Point mutations in a nanobody against a Citrus Yippee domain-containing protein

Target sequence (possibly a single domain of the protein): MAECSDFVNFDHTRQGIKFYMCCECKMHIALVGDNDMAHGDTWSINLETAVNLVKSIPEHYVASGRTKMAYMSCIYCRTPLGWQYVEVESPTNLIKEGRVILYLDKLMYWSGEQMEWCGENKRRNH

Starting nanobody sequence: QVQLVESGGGSVQPGGSLRLSCVVSGYTISRLSNGWFRQVPGKGLEWVSGINGRDGSTYYADSVKGRFTISQDNAKNTVYLQMNSLKPEDTAMYYCAATFGSYVQGPPYLYWGKGTQVTVSS

Predicted structure:
């Protein structure tokens, strides 16, 4: 039966579907959306929604002023993938509670045709 | 799997200098941001300095600006902290840390060394 209720899976056979995966175990993490230009950080992506992640307990939150951030790891293999804003002192559209920041070096993505490493520096500099 | 090993700590008189080294293995420092933190027993970690490994940008806490210089040597996969004009207040355990993001202050660091002790006293 399904242990199915615990993991979200994207259907890679659907036309046009693109998504990110954990670089270690390929667990599905998030659908590909618009490029995120927040912070000017080309090493990471800022996601509104992500799946199959576990966040660190409050005792391990990192604080910057009154802003608090939790480490985020793959639910299956526990590889650290990034972090989440859990409290934000002065929220903006891109810096607000619930936003998930994931490191491209820790992600693979399904392009619709093949799996690619997100840390590869392709044509992004055009 | 990224590992960081600090060295170069020791005892020095006020006004002296030390150079800390952080040898990184398991990933190239040119794809990491590295930082130095310090901790006095019983107090929290203080961010000291950071370097963005991809573009070489350097950043410093106000308390160390003009006295400390962070740098890196990609061929040796090593990050340095040159500490000049040392004060008794600089006495602490110094930790090297690394992350994949481009921001060197504020966001969480993923990997940490075990630290090297710096003691400044007469």

Residues are numbered sequentially along each chain, not by an antibody scheme. All structures are models of the target–binder complex, and all binding outcomes are predictions drawn from them, not measurements.

The site combines a largely hydrophobic strand surface (target V62, M69, Y71, W83 and Y103) with loops carrying D41, W43, P80 and D105. The binder's CDR3 lies across the strands and reaches target D41, CDR2 rests on W43, and CDR1 and CDR2 both meet D105. Each trial is built on the running best and compared with it.

Trial 1 introduces L110→Y in CDR3, where the leucine packs against target Y71, P80 and Y103. The mutation is predicted to make the nanobody bind better, and it is carried forward. The tyrosine keeps those contacts, adds packing on target G82 and hydrogen-bonds to the backbone of M72 and G82, while binder F100 loses its contact with target D105. A larger ring with a hydroxyl probably suits a spot that offers both nonpolar surface and accessible backbone.

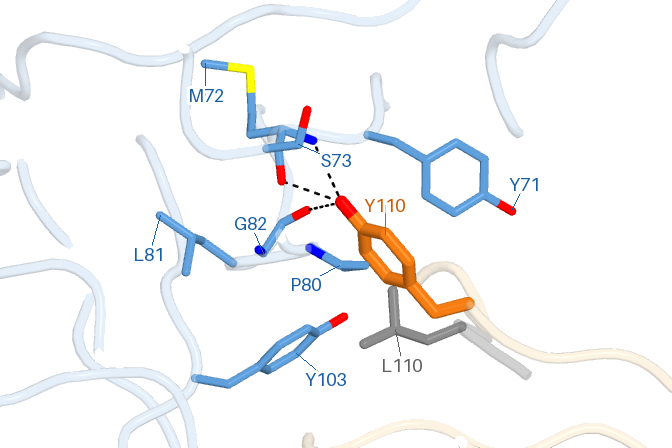
L110→Y near target Y71, M72, P80, G82 and Y103, with the old side chain in gray, the new one in orange and target residues in blue. These views use one predicted model apiece and draw its polar contacts as dashes; the description keeps to bonds found in a majority of the models.

Trial 2 tests Y109→F at the adjacent position, which touches the target only through a backbone hydrogen bond to Y71. The substitution sharply reduces predicted affinity and is dropped. That backbone bond survives, but binder Y110 loses its bond to target M72. The missing hydroxyl has no partner on the target, so it may instead help to hold the shape of CDR3.

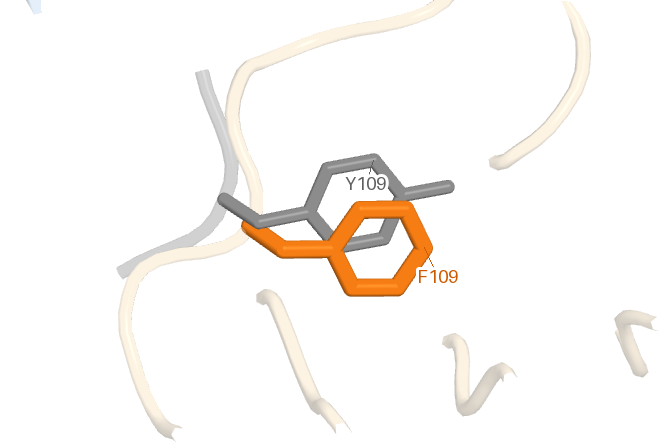
Y109→F, with no target residue close enough to be drawn.

Trial 3 makes Y103→E in the binder's CDR3. This tyrosine packs on target G40 and D41 and hydrogen-bonds to the G40 backbone. The mutation is modeled as affinity-enhancing and joins L110→Y in the running best. The glutamate gives up those contacts for a hydrogen bond to target H39. A flexible polar side chain may fit this loop better than a bulky ring, even with the acidic D41 nearby.

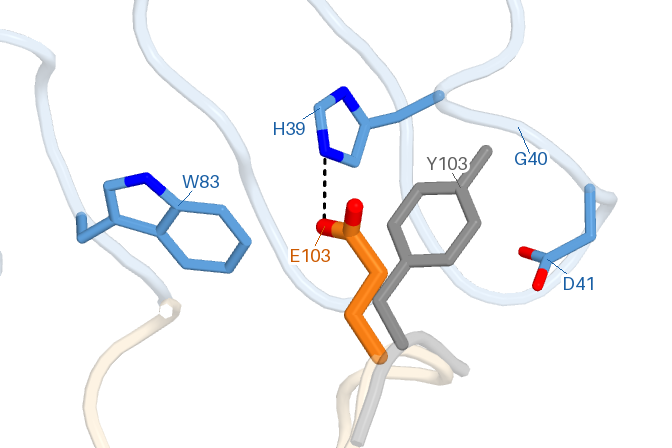
Binder Y103→E beside target H39, G40, D41 and W83.

Trial 4 combines T99→S/P108→L in CDR3. In the running best, T99 only grazes target Y103, whereas P108 sits against V62, M69, Y71 and W83. The pair is predicted to make binding far worse and is not kept. No reliable pose emerges, so there are no new contacts to examine, and this trial alone cannot divide the loss between the two mutations.

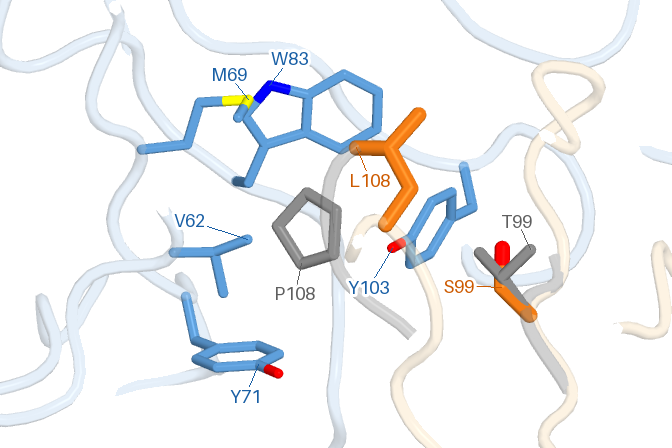
T99→S/P108→L laid onto the earlier pose, with target V62, M69, Y71, W83 and Y103.

Trial 5 pairs Y27→H/T99→P. Y27, in CDR1, packs on target D105 and hydrogen-bonds to it, and T99 lies at the base of CDR3, just brushing target Y103. The substitutions greatly reduce computed affinity and are discarded. The complex cannot be modeled with confidence. The shorter histidine might fail to reach D105, or the proline might distort the start of CDR3, but the two effects are not separated.

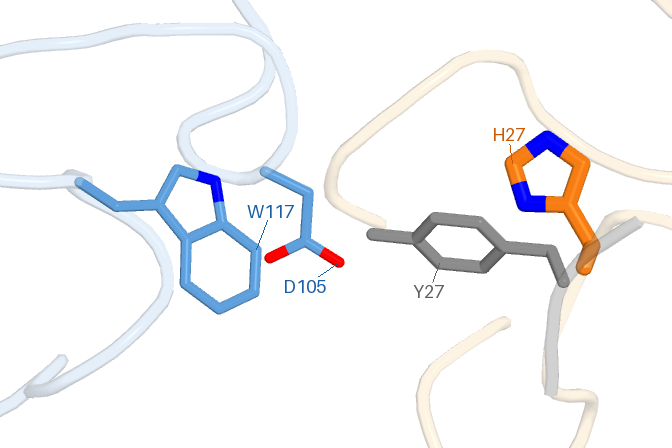
Y27→H laid onto the earlier pose, with target D105 and W117.

Trial 6 takes T99→S alone, at the same marginal contact with target Y103. It is predicted to be affinity-reducing, and the threonine stays. The serine touches Y103 just as lightly, so the contacts do not explain the loss. The branched threonine may help to brace the base of the loop. This mutation could thus account for part of the result in trial 4.

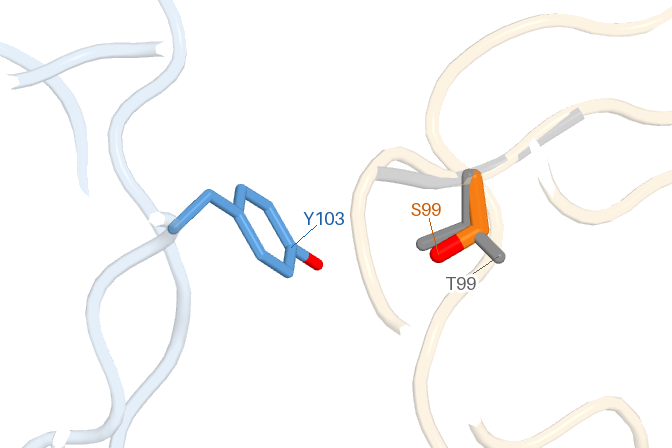
T99→S next to target Y103.

Trial 7 repeats Y109→F, now with E103 in the binder, again at a residue whose backbone bonds to target Y71. The nanobody is expected to bind worse, though by less than in trial 2, and Y109 is retained. The backbone bond persists and binder F100 regains contact with target D105. A loss in both backgrounds suggests an indirect role for the hydroxyl that the target contacts do not reveal.

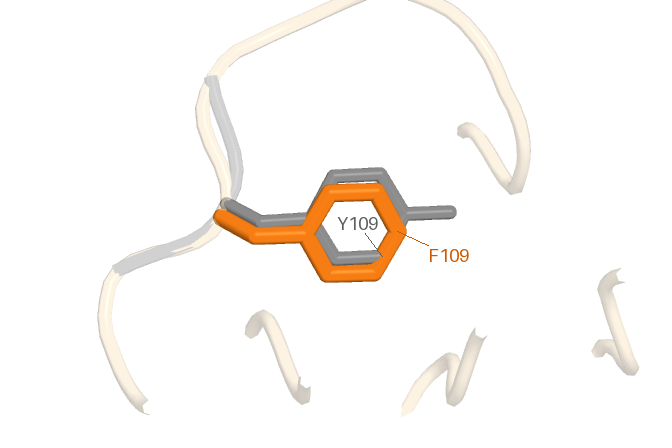
Y109→F in the E103 background, with no target residue near enough to be drawn.

Trial 8 places S33→P in CDR1, where the serine makes only glancing contact with target W43. The substitution lowers predicted affinity and is set aside. The proline has no stable contact with the target, and the nanobody adopts a different pose. Proline restricts the backbone and removes its amide hydrogen, which may reshape the loop next to W43.

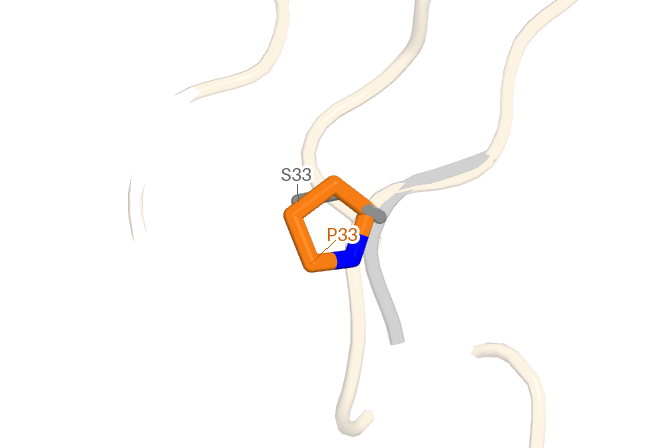
S33→P with the earlier binder laid onto the new pose, and no target residue close enough to be drawn.

Trial 9 applies Y110→G. In the running best, this tyrosine packs on target Y71 and P80. The mutation is computed to be strongly affinity-reducing and is rejected. The model finds no dependable pose. Glycine removes the whole side chain and loosens the backbone, probably depriving this end of CDR3 of an anchor.

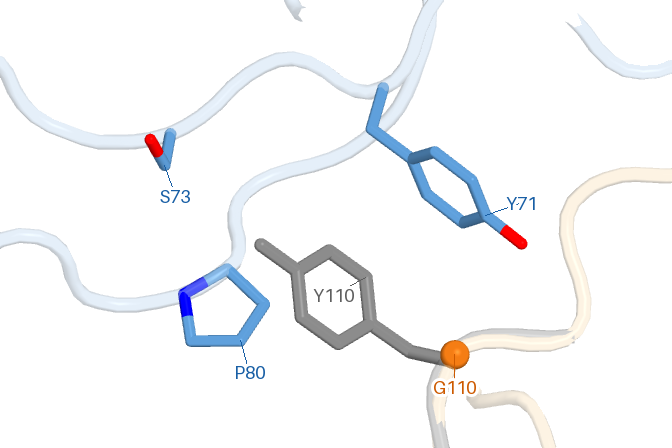
Y110→G laid onto the earlier pose, with target Y71, S73 and P80.

Trial 10 moves to CDR2 with R54→F. The arginine packs on target W43 and forms a salt bridge with D105. The change is predicted to make the nanobody bind far worse, so R54 remains. No convincing complex is obtained. Phenylalanine could in principle stack on a tryptophan, but it cannot pair with an aspartate, and the lost charge is a likely cause.

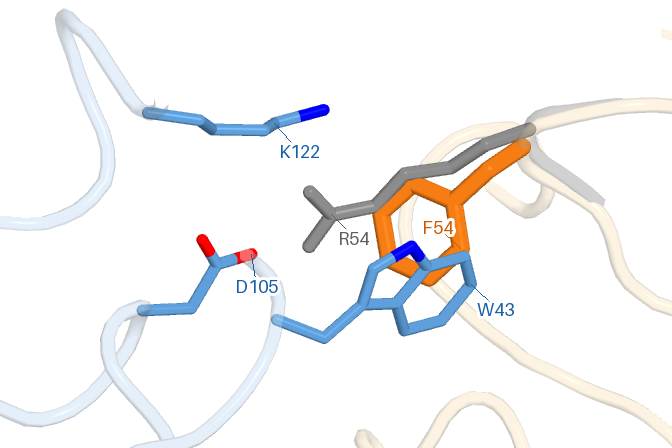
R54→F laid onto the earlier pose, with target W43, D105 and K122.

Trial 11 examines Y27→K, replacing the CDR1 ring that packs on and hydrogen-bonds to target D105. The substitution reduces modeled affinity and is not adopted. The lysine does form a salt bridge with D105, but the packing is gone, and binder R31 now lies close to the like-charged target R123. Since binder R31 and R54 already pair with D105, another cation may add less than the ring did.

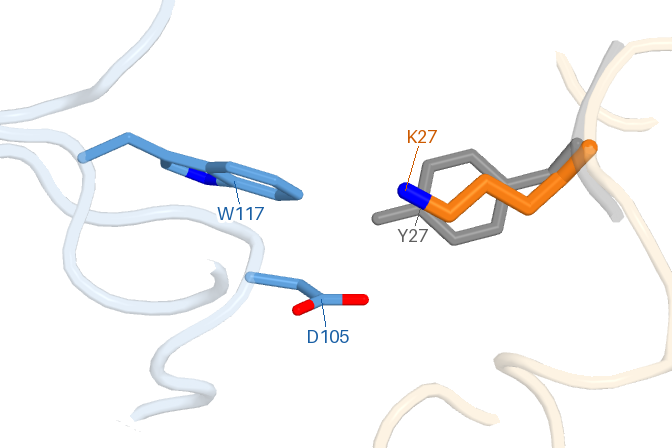
Y27→K with target D105 and W117.

Trial 12 combines N34→M/P108→L. N34, in CDR1, has no lasting target contact, and P108 lies on target V62, M69, Y71 and W83. The pair is predicted to be affinity-enhancing, and both mutations enter the running best. M34 likewise makes no stable contact, and L108 meets the same residues as the proline. Elsewhere, binder S33 gains packing on target W43 and F100 on D105, while binder P107 leaves W83. Leucine may fill the hydrophobic patch better, or methionine may settle the loops from within, but neither is tested alone. Trial 4 shows that P108→L does not help in every combination.

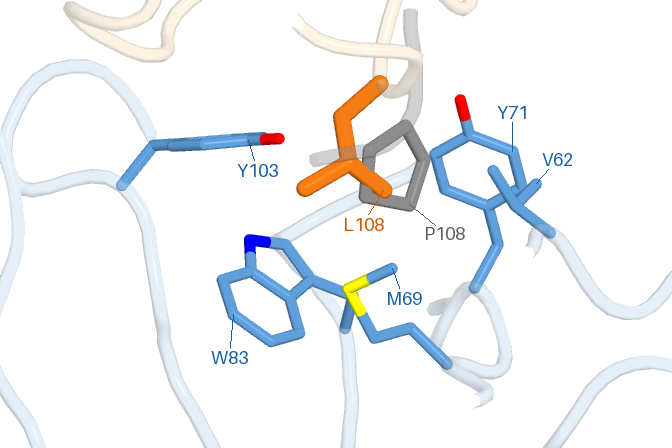
P108→L against target V62, M69, Y71, W83 and Y103.

Trial 13 tests G101→S in CDR3, where the glycine lightly touches target W43 and Y103. The nanobody is predicted to bind about as well as before, and the running best is unchanged. The serine makes the same faint contacts, and binder L108 loses its contact with target V62. There appears to be room for a small side chain, but little for it to gain.

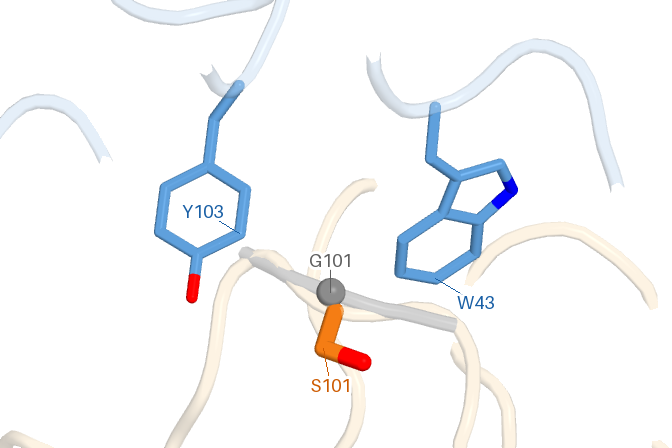
G101→S near target W43 and Y103.

Trial 14 introduces L32→V at a CDR1 residue that scarcely reaches target W43. The substitution causes a large drop in predicted affinity and is dropped. The pose becomes uncertain. So slight a contact does not explain so large an effect, and the leucine may instead support the loop that presents binder R31 and S33.

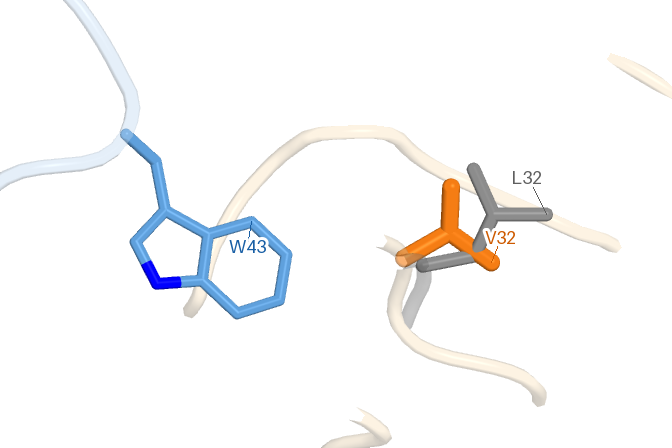
L32→V laid onto the earlier pose, with target W43.

Trial 15 makes R54→S, changing the arginine that spans target W43 and D105. The mutation is modeled as severely affinity-reducing and is not carried forward. No trustworthy pose is found. Serine is polar but short and uncharged, so it presumably replaces neither the packing nor the salt bridge.

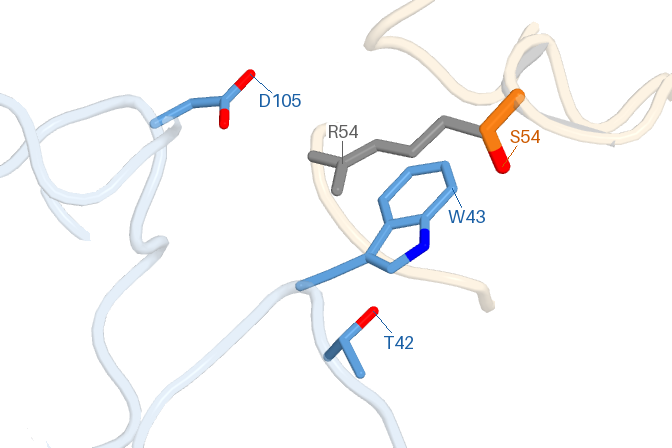
R54→S laid onto the earlier pose, with target T42, W43 and D105.

Trial 16 tries R54→L at the same contact with target W43 and D105. Binding is predicted to be far worse, and the arginine is kept. Again the model yields no reliable complex. Aromatic, small polar and aliphatic replacements all fare alike, which points to a need for arginine's positive charge, its reach or both.

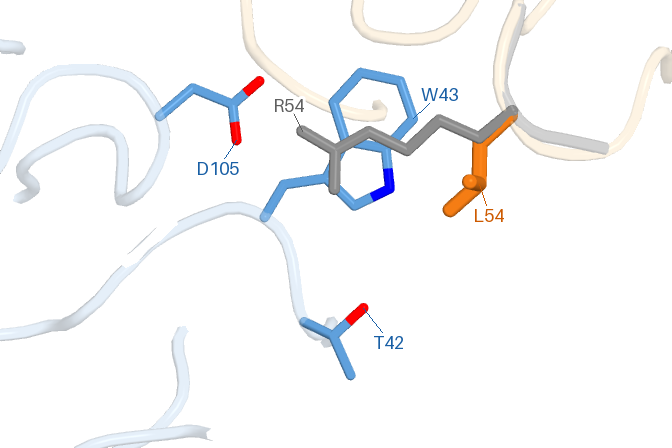
R54→L laid onto the earlier pose, with target T42, W43 and D105.

Trial 17 applies Y110→R to the ring lying on target Y71 and P80. The substitution greatly reduces expected affinity and is discarded. The nanobody cannot be placed with confidence. Together with the leucine and glycine results, this suggests that length and hydrogen-bond donors are not enough, and that the spot prefers a large, uncharged packing surface.

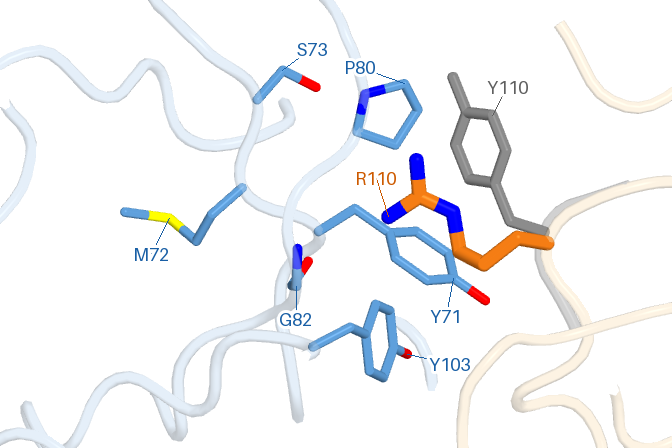
Y110→R laid onto the earlier pose, with target Y71, M72, S73, P80, G82 and Y103.

Trial 18 tests L108→Y, where the leucine packs on target V62, M69, Y71 and W83. The mutation is predicted to be affinity-reducing, and the leucine stays. The tyrosine still contacts V62 and M69 and adds a backbone hydrogen bond to Y71, but it no longer packs on Y71 or W83. Binder S33 also loses its packing on target W43. The ring is probably too bulky to settle into this patch.

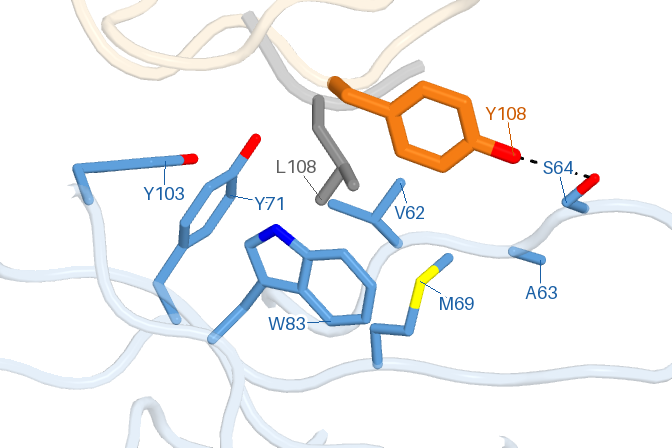
L108→Y with target V62, A63, S64, M69, Y71, W83 and Y103.

The best design overall is that of trial 12, carrying N34→M/Y103→E/P108→L/L110→Y. It is predicted to bind far better than the starting nanobody, and its interface is modeled with confidence. The hydrogen bonds first seen for Y110 and E103 are not among its steady contacts, so they are uncertain explanations for the gains.

Final nanobody sequence: QVQLVESGGGSVQPGGSLRLSCVVSGYTISRLSMGWFRQVPGKGLEWVSGINGRDGSTYYADSVKGRFTISQDNAKNTVYLQMNSLKPEDTAMYYCAATFGSEVQGPLYYYWGKGTQVTVSS

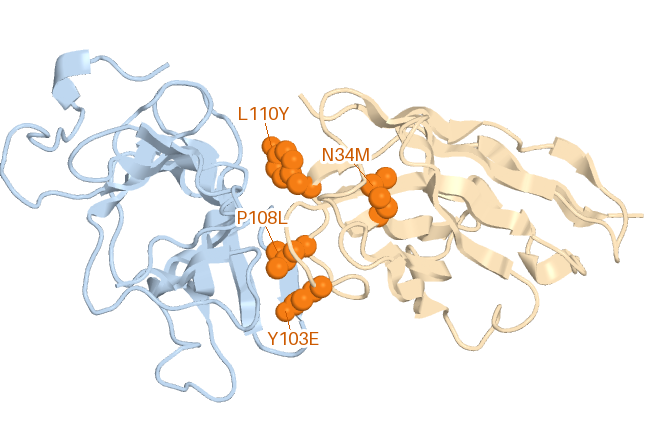
The final complex, with the target in pale blue, the binder in pale orange and the side chains that differ from the start as orange spheres.

The predictions favor a binder that engages both the loops and the strands of this target. Target D105 is held by binder Y27, R31 and R54, with R54 also joining S33, N52 and S102 on target W43. Arginine is preferred at position 54, and tyrosine over lysine at 27. On the strands, the models favor a medium aliphatic side chain at 108 against target V62, M69, Y71 and W83 (leucine, accompanied by M34), and tyrosine at 110 against Y71 and P80. Binder F100 on target Y103, D105 and K106, and S102 on D41, also contribute contacts but are not varied here. Glutamate is favored over tyrosine at binder position 103, and 101 accepts glycine or serine.

The predictions argue against an uncharged residue at 54, a bulky ring at 108, glycine or arginine at 110, and proline at 33. They also favor leaving binder L32, T99 and Y109 in place, since even conservative changes to these side chains, which touch the target little or not at all, weaken modeled binding.